# Fitting an antibody to a helix that is part oily, part polar

How do you grip a helix that displays leucine, tyrosine and tryptophan along one stretch, and lysine, glutamate and glutamine along the next? A binder has to cover the oily groups while offering the polar ones partners to replace water. That was the problem posed by a DUF6594 domain-containing protein from Hypocreales.

Here is the target: MDVENGTGREGFPRLARRMAETPDYETFVFRKFDRLSARNLLHLESKLAYLEWQLDKADEQAAASPDNETLRSLRVWEAFEENSKHAGRLEQTRMKIAEDIRETLKEYRKICCIVS

And here is the starting antibody Fv: VH: DVQLQESGPSLVKPSQTLSLTCSVTGDSISYKPWSWIRKFPGNRLEYMGFVIAYFFEQYNPSLKSRISITRDTSKNQYYLDLNSVTTEDTATYYCANLDKGYWGQGTLVTVSA VL: DIVLTQSPATLSVTPGNSVSLSCRASQSIELYLHWYQQKSHESPRLLIKYASTLMSGIPSRFSGSGSGTDFTLSINSVETEDFGMYFCQQDLDDIGTFGGGTKLEIK

Modelled complex:
């Protein structure tokens, strides 16, 4: 037990040292937000499921297209990327979904690192 | 083979809540959209809403204050609750996965005093 | 709201003849148009997805065409089991909509 230094105040360095020297110091000082983190993961998983469904629909719709560039865009990234830049093309919607998936996965991975 | 089966009451009084269950066999309800559709007398179909995953559901705006679609993955079931029914809610109710073309047999629900 | 208008409301045909059923959308739905058949006392049966893709197990006398706002379901040489209701459905929106239906009946 640290002897009181007479001021009754501790700076972050001394408090951090006391916490590190105590078994399970995270239990004493840092609240775990495991339930909030799990809830947030469930929200992100739900959004990913929705986006996967939307992408599947868009891909199946594109596969039914008679347009050769649409069909090529299902197989070739360069075609997909270039065609997604043009208004009115199916690739624009599919690229937006793909970008939303990427962003959602980034947030999902951030939370998985915190919870683990 | 995927099979869907609706169950619930066939008669509901006005102002009560209509509650139906869809039991799904042959496929998991996880990560797929599961819908409720109803057919009115006169053969008009109305898409009521869907649920996908744990926290994603959407409803027909005409019903959104009265409708709830929920699920229980441990029982592989999903549910329809329609509050404050009137005789205009008399219809055959179907559960479905529209992407795959899976439909239940349908259950006629009559709303009558 | 996307409205699907089906025409005609009723189509009378002698078995063996061919028919075409129309579905018109109030705005472009690209290829997000699907066709269902519903016979008396049965559940709807998905015939065609994405305007023209015939579902497994559906007879080849059924075909679909169109894109954007105008879509057609064609039945070549109608058979007696084909009579019933036909609905188009769009899922460009998350809450899709159905057309009012066409009743195909024996002449």
């Amino acid at each position: 037990m640290d002897v009181e230094n007479g001021t009754g105040r501790e700076g972050f360095p001394r408090l951090a040292r006391r916490m590190a020297e105590t078994p399970d110091y995270e239990t004493f000082v840092f609240r775990k937000f495991d339930r909030l983190s799990a809830r947030n993961l469930l929200h992100l998983e739900s959004k990913l499921a929705y986006l996967e469904w939307q992408l599947d629909k868009a891909d199946e719709q594109a596969a039914a297209s008679p347009d050769n560039e649409t069909l090529r865009s299902l197989r070739v990234w360069e075609a997909f990327e270039e065609n997604s830049k043009h208004a009115g093309r199916l690739e624009q919607t599919r690229m937006k979904i793909a970008e939303d998936i990427r962003e959602t996965l980034k947030e999902y991975r951030k939370i998985c690192c915190i919870v683990s | 083979d995927v099979q869907l089966q609706e169950s619930g009451p066939s008669l509901v009084k006005p102002s009560q809540t209509l509650s139906l269950t869809c039991s799904v066999t042959g496929d998991s309800i996880s990560y797929k959209p599961w819908s409720w559709i109803r057919k009115f007398p006169g053969n008009r179909l109305e898409y009521m809403g869907f649920v996908i995953a744990y926290f994603f559901e959407q409803y027909n705006p005409s019903l959104k204050s009265r409708i709830s679609i929920t699920r229980d993955t441990s029982k592989n079931q999903y549910y329809l609750d329609l509050n404050s029914v009137t005789t205009e809610d008399t219809a055959t109710y179907y559960c479905a996965n529209l992407d795959k073309g899976y439909w239940g047999q349908g259950t006629l629900v009559t709303v009558s005093a | 709201d996307i409205v699907l208008t089906q025409s005609p409301a009723t189509l009378s045909v002698t078995p063996g003849n061919s028919v075409s059923l129309s579905c018109r959308a109030s705005q472009s739905i690209e290829l997000y148009l699907h066709w269902y058949q519903q016979k008396s006392h049965e559940s709807p049966r998905l015939l065609i997805k994405y305007a023209s893709t015939l579902m497994s197990g559906i007879p080849s006398r059924f075909s679909g065409s169109g894109s954007g706002t105008d879509f057609t379901l064609s039945i070549n040489s109608v058979e007696t089991e084909d009579f019933g209701m036909y609905f188009c459905q769009q899922d460009l929106d998350d809450i899709g909509t159905f057309g009012g239906g066409t009743k195909l009946e024996i002449k």

All structures and binding effects came from a prediction model, not from the bench. Numbering runs sequentially along each chain, and residues without a chain label are the target's.

At the start, the heavy chain covered the stretch from Leu42 to Trp53, and the light chain mainly continued toward Ser65.

## Heavy-chain P33F and F55Q

In that design, heavy-chain Pro33 rested on Trp53, while heavy-chain Phe55 covered Leu42 and His43 and made a backbone hydrogen bond to Ser46. With both swapped, predicted affinity fell sharply. No reliable pose emerged, so contacts could not explain why.

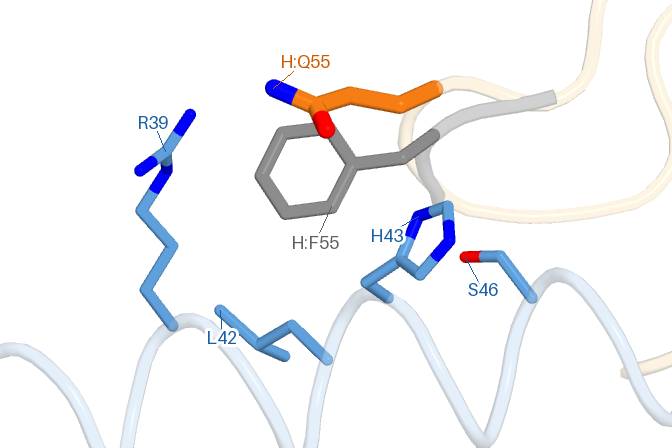
Heavy-chain F55Q near Leu42, His43 and Ser46, with the old side chain gray, the new one orange and target residues blue. Dashes in these pictures mark polar contacts in a single prediction; the discussion ignores those that don't recur across predictions.

## Heavy-chain Y54S and F55Y, light-chain E30T

Both heavy-chain rings lay against Leu42, and light-chain Glu30 hydrogen-bonded to Gln61. This mutant came out level in the prediction, so the starting design stayed. Heavy-chain Tyr55 kept phenylalanine's contacts, while the serine and threonine only grazed the target, suggesting that the side chains they replaced were dispensable.

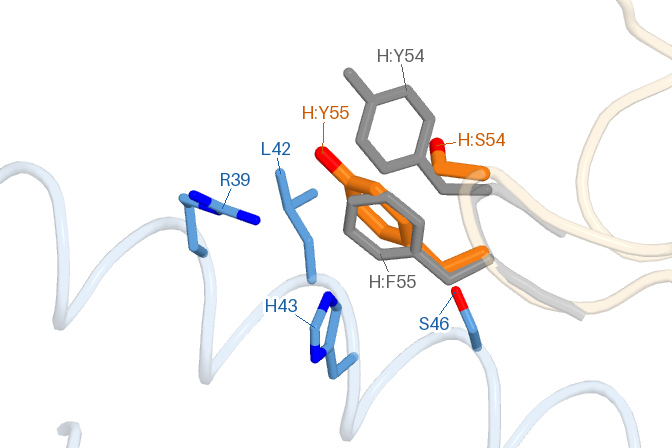
Heavy-chain F55Y and Y54S beside Leu42, His43 and Ser46.

## Heavy-chain I52L, light-chain S52R and G96A

Heavy-chain Ile52 touched Ala49, Tyr50 and Trp53; light-chain Ser52 brushed Ala64, and light-chain Gly96 had no lasting contact. Predicted affinity rose, giving a new running best. The leucine kept Ala49 and Tyr50, the arginine reached Ala64 and Pro66, and the alanine stayed unengaged. That longer reach may have contributed, as may new hydrogen bonds, including one from heavy-chain Tyr31 to Glu45.

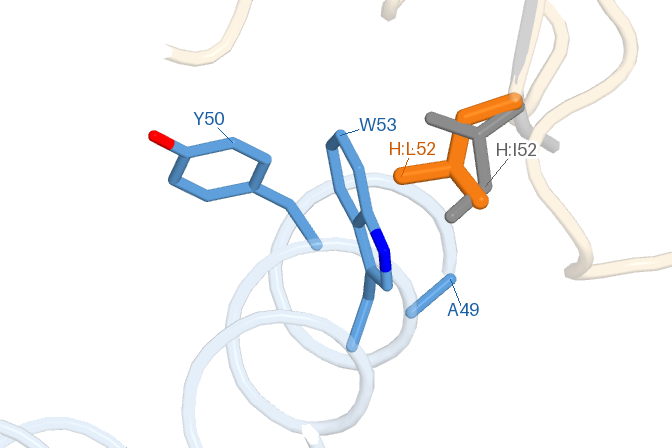
Heavy-chain I52L by Ala49, Tyr50 and Trp53, with the old binder overlaid on the new pose.

## Heavy-chain L52V, light-chain Y32W and Y50G

Next, that leucine changed alongside light-chain Tyr32, which lay on Lys57 and Gln61, and light-chain Tyr50, which hydrogen-bonded to Glu60. The mutant came out far behind in the prediction. Without a dependable pose, a gap left by glycine was only one possible explanation.

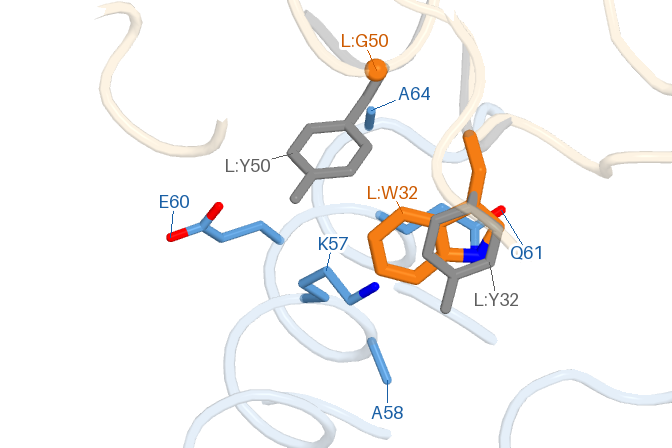
Light-chain Y32W and Y50G, overlaid on the earlier pose, near Lys57, Glu60 and Gln61.

## Light-chain E30R, Y50Q and D94I

Here the glutamate skimmed Gln61, the tyrosine bonded to Glu60, and the aspartate hydrogen-bonded to target Tyr50 and Gln54. Together, the swaps were expected to hurt. Arginine touched Gln61, glutamine Glu60 and Gln61, and isoleucine target Tyr50 and Trp53, but packing apparently could not repay the lost hydrogen bonds.

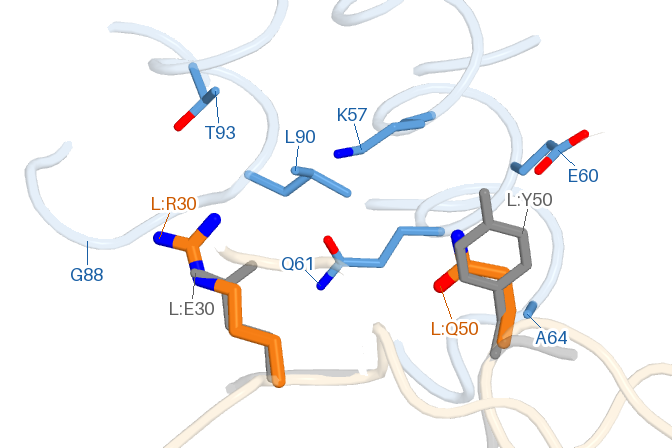
Light-chain Y50Q and E30R around Glu60, Gln61 and Leu90.

## Heavy-chain F55L and D99N, light-chain L31Q

Heavy-chain Phe55 leaned on His43, heavy-chain Asp99 hydrogen-bonded to Trp53, and light-chain Leu31 spanned Gln61, Ala64 and Ser65. Predicted affinity fell. Asparagine preserved the Trp53 bond, but the new leucine disengaged and glutamine held only Gln61, so lost packing was a plausible cause.

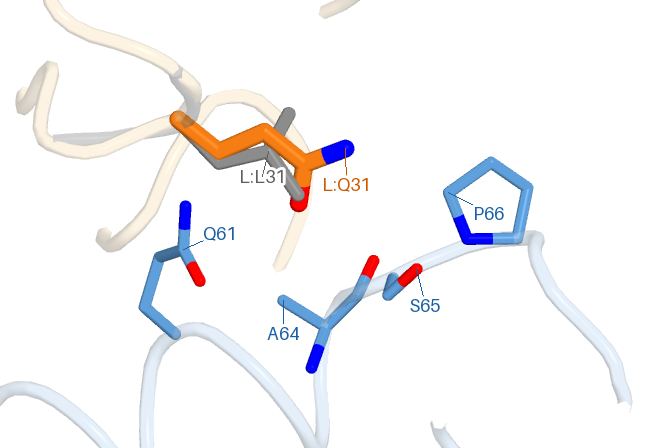
Light-chain L31Q beside Gln61, Ala64 and Ser65.

## Heavy-chain E57I and Q58K, light-chain Y32N

Of the heavy-chain pair, only the glutamine even brushed the target, at Tyr50; light-chain Tyr32 covered Lys57 and Gln61. This mutant came out ahead in the prediction and became the running best. Neither new heavy-chain residue held a contact, but light-chain Asn32 hydrogen-bonded to Gln61, and light-chain Tyr50 to the Lys57 backbone. A small amide perhaps suited this polar patch better than a ring.

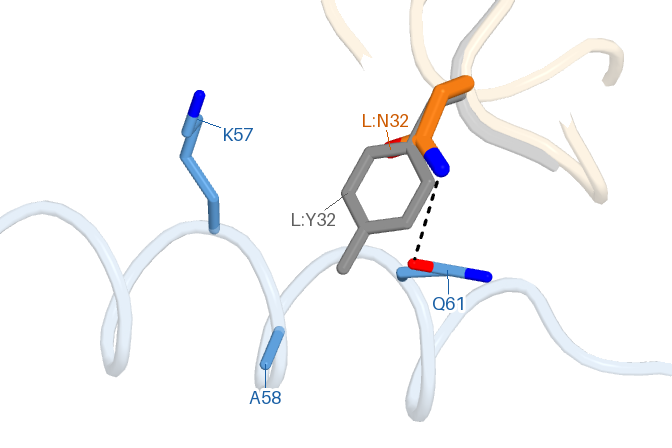
Light-chain Y32N near Lys57, Ala58 and Gln61.

## Heavy-chain D99Y, light-chain L31T and K49H

Before these swaps, the aspartate bonded to Trp53, the leucine touched Gln61 and Ser65, and the framework lysine formed a salt bridge with Glu60. The combination was expected to hurt. Tyrosine spread from Trp53 to Glu60 and threonine bonded to Gln61, but histidine lost the bridge, and light-chain Asn32 its hydrogen bond. Those losses probably outweighed the added packing.

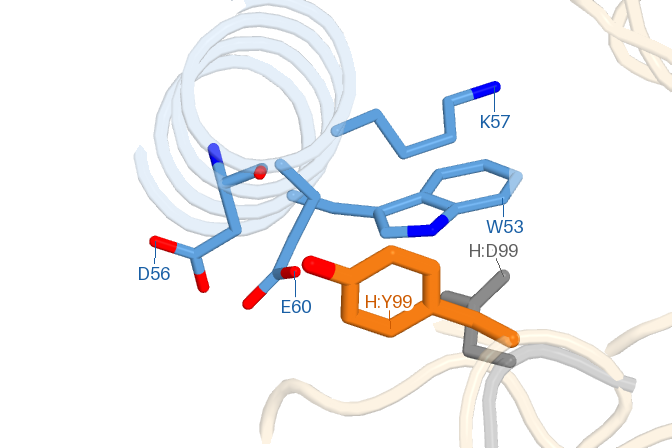
Heavy-chain D99Y against Trp53, Asp56, Lys57 and Glu60.

## Heavy-chain P33F and D99A, light-chain T53V

Both heavy-chain residues engaged Trp53, while the light-chain threonine grazed Ala64. In the prediction, this mutant finished behind. Phenylalanine covered target Tyr50 and Trp53, and valine met Ala64, but alanine could not bond to Trp53, and heavy-chain Phe50 slipped off it. Disturbing the tryptophan's surroundings may have been the cost.

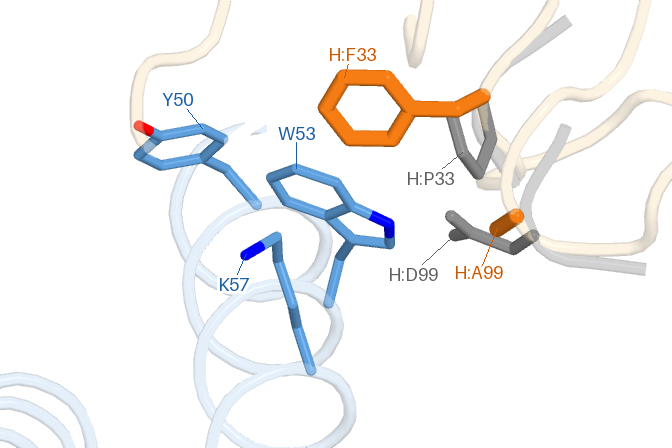
Heavy-chain P33F and D99A around target Tyr50, Trp53 and Lys57.

## Light-chain Y50L and D91R

Both old residues hydrogen-bonded with Lys57, and the tyrosine also covered Glu60 and Gln61. Predicted affinity hardly moved, and the running best stood. Leucine kept that packing and added Ala64; arginine reached Trp53 but brought positive charge near Lys57. Gains and losses possibly cancelled.

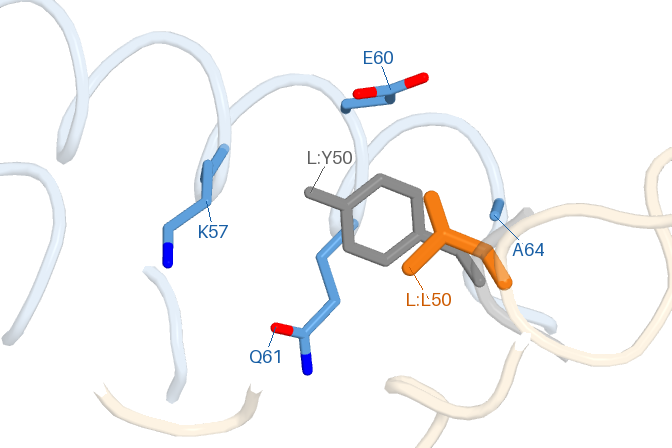
Light-chain Y50L beside Glu60, Gln61 and Ala64.

## Heavy-chain L52I, light-chain N32Y and R52K

The leucine sat on Ala49 and target Tyr50, the asparagine bonded to Gln61, and the arginine touched Ala64. Swapping them lowered predicted affinity. Isoleucine regained Trp53 and lysine bonded to the Ala64 backbone, but tyrosine merely packed. Lost hydrogen bonds to Gln61, and elsewhere to Lys57 and Gln54, offered a likely reason.

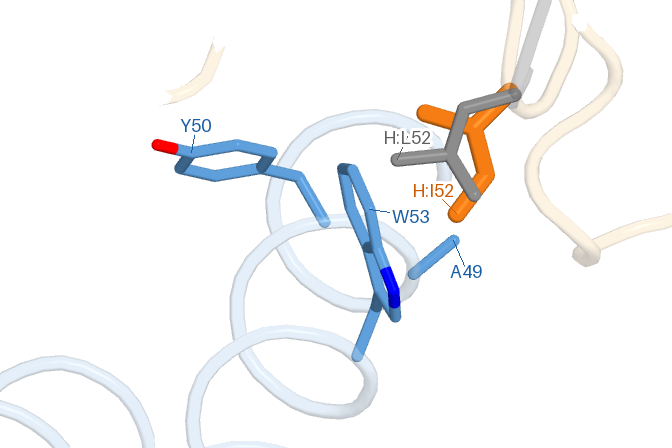
Heavy-chain L52I against target Ala49, Tyr50 and Trp53.

## Light-chain E30R and Y50F

In the running best, the glutamate hydrogen-bonded to Gln61 and the tyrosine to the Lys57 backbone. The prediction was essentially unchanged, and neither swap was kept. Arginine only skimmed the surface, while phenylalanine covered Lys57, Glu60 and Gln61, suggesting that tyrosine's bulk mattered more than its hydroxyl.

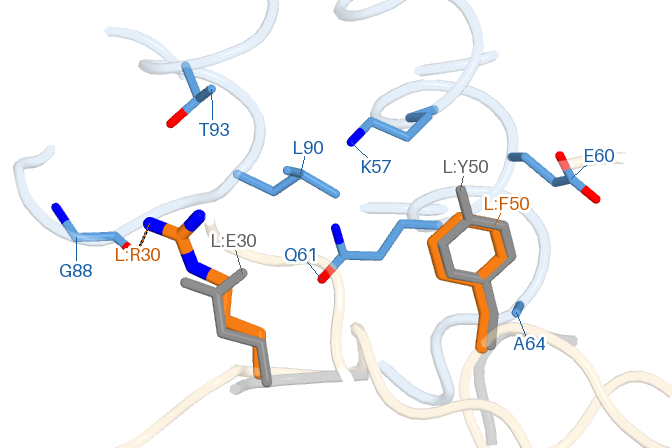
Light-chain Y50F and E30R near Lys57, Glu60, Gln61 and Leu90.

## Heavy-chain F56L, light-chain D94E

Both old residues pressed on target Tyr50, with the aspartate hydrogen-bonding to it and to Gln54. These swaps were expected to hurt. Both replacements still touched Tyr50, but glutamate missed Gln54, perhaps because its extra carbon misplaced the carboxylate.

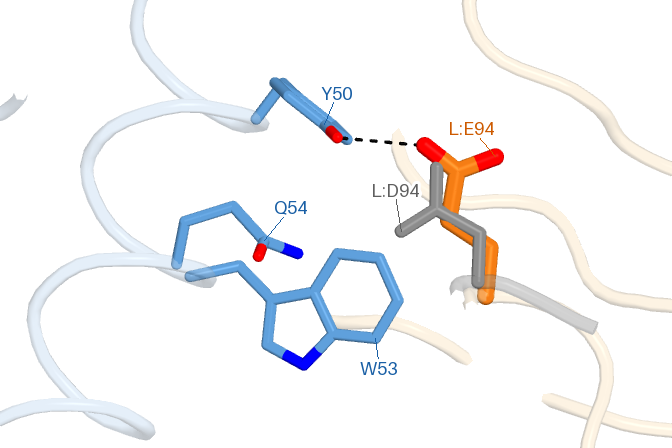
Light-chain D94E by target Tyr50, Trp53 and Gln54.

## Heavy-chain F50M, light-chain E30R and D94S

The phenylalanine lay against Trp53, the glutamate bonded to Gln61, and the aspartate to target Tyr50 and Gln54. Predicted affinity fell steeply. Methionine and serine touched Trp53 and arginine grazed Gln61, but those hydrogen bonds vanished. Since light-chain E30R had been tolerated in another combination, losing the aspartate or the ring seemed likelier causes.

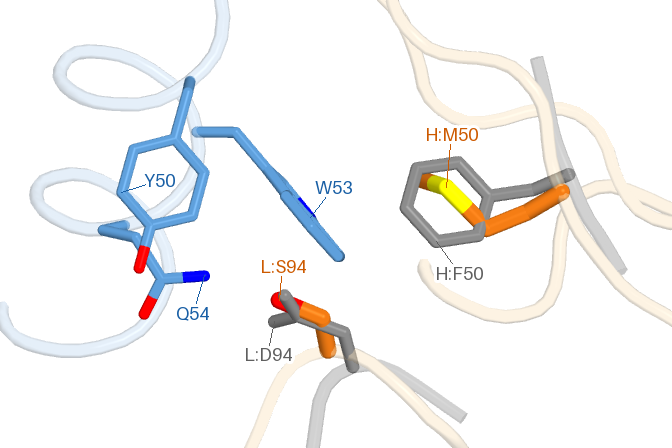
Light-chain D94S and heavy-chain F50M around target Tyr50, Trp53 and Gln54.

## Heavy-chain F56V, light-chain D91S

Heavy-chain Phe56 rested on target Tyr50, and light-chain Asp91 made a backbone hydrogen bond to Lys57. The mutant came out ahead in the prediction and was kept. Valine touched Ser46 and Tyr50, while serine scarcely reached Lys57. Smaller side chains may have let their neighbours settle closer, since heavy-chain Leu52 and light-chain Asp94 both gained packing on Trp53.

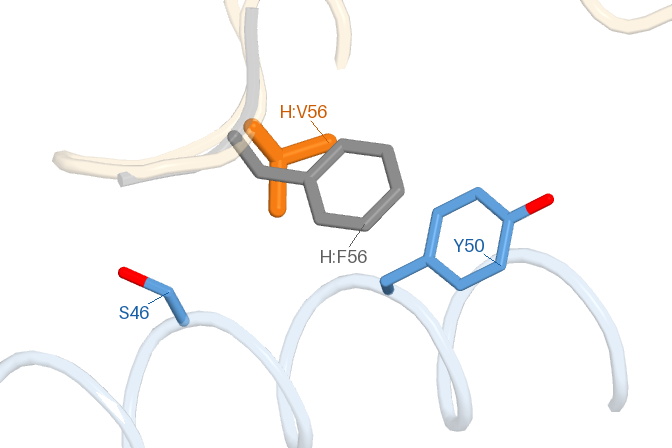
Heavy-chain F56V beside target Ser46 and Tyr50.

## What this target wants

That mutant was the overall best, far ahead of the start in the prediction and confidently posed. It carried heavy-chain I52L, F56V, E57I and Q58K, and light-chain Y32N, S52R, D91S and G96A.

Here is its sequence: VH: DVQLQESGPSLVKPSQTLSLTCSVTGDSISYKPWSWIRKFPGNRLEYMGFVLAYFVIKYNPSLKSRISITRDTSKNQYYLDLNSVTTEDTATYYCANLDKGYWGQGTLVTVSA VL: DIVLTQSPATLSVTPGNSVSLSCRASQSIELNLHWYQQKSHESPRLLIKYARTLMSGIPSRFSGSGSGTDFTLSINSVETEDFGMYFCQQSLDDIATFGGGTKLEIK

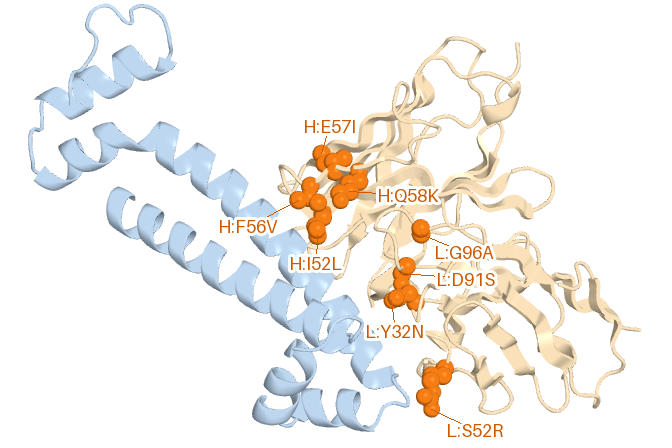
The final complex, with the target pale blue, the binder pale orange and changed side chains as orange spheres.

So what should you take away? Swaps always came in groups, so each preference is an inference.

Along the oily stretch, the predictions favored heavy-chain Pro33, Phe50 and Leu52 around target Trp53, with heavy-chain Asp99 supplying a hydrogen bond. They also favored an aromatic ring at heavy-chain position 55 and a compact valine at 56.

Along the polar stretch, they favored well-placed partners: light-chain Asp94 for target Tyr50, Gln54 and Lys57, light-chain Asn32 for Gln61, and light-chain Lys49 for Glu60. Light-chain Leu31 and Arg52 covered the helix's end, while light-chain position 50 accepted tyrosine, phenylalanine or leucine.

The predictions argued against enlarging heavy-chain Pro33, stripping hydrophobic bulk from light-chain position 31 or 50, and replacing heavy-chain Asp99 or light-chain Asp94, even with close chemical relatives.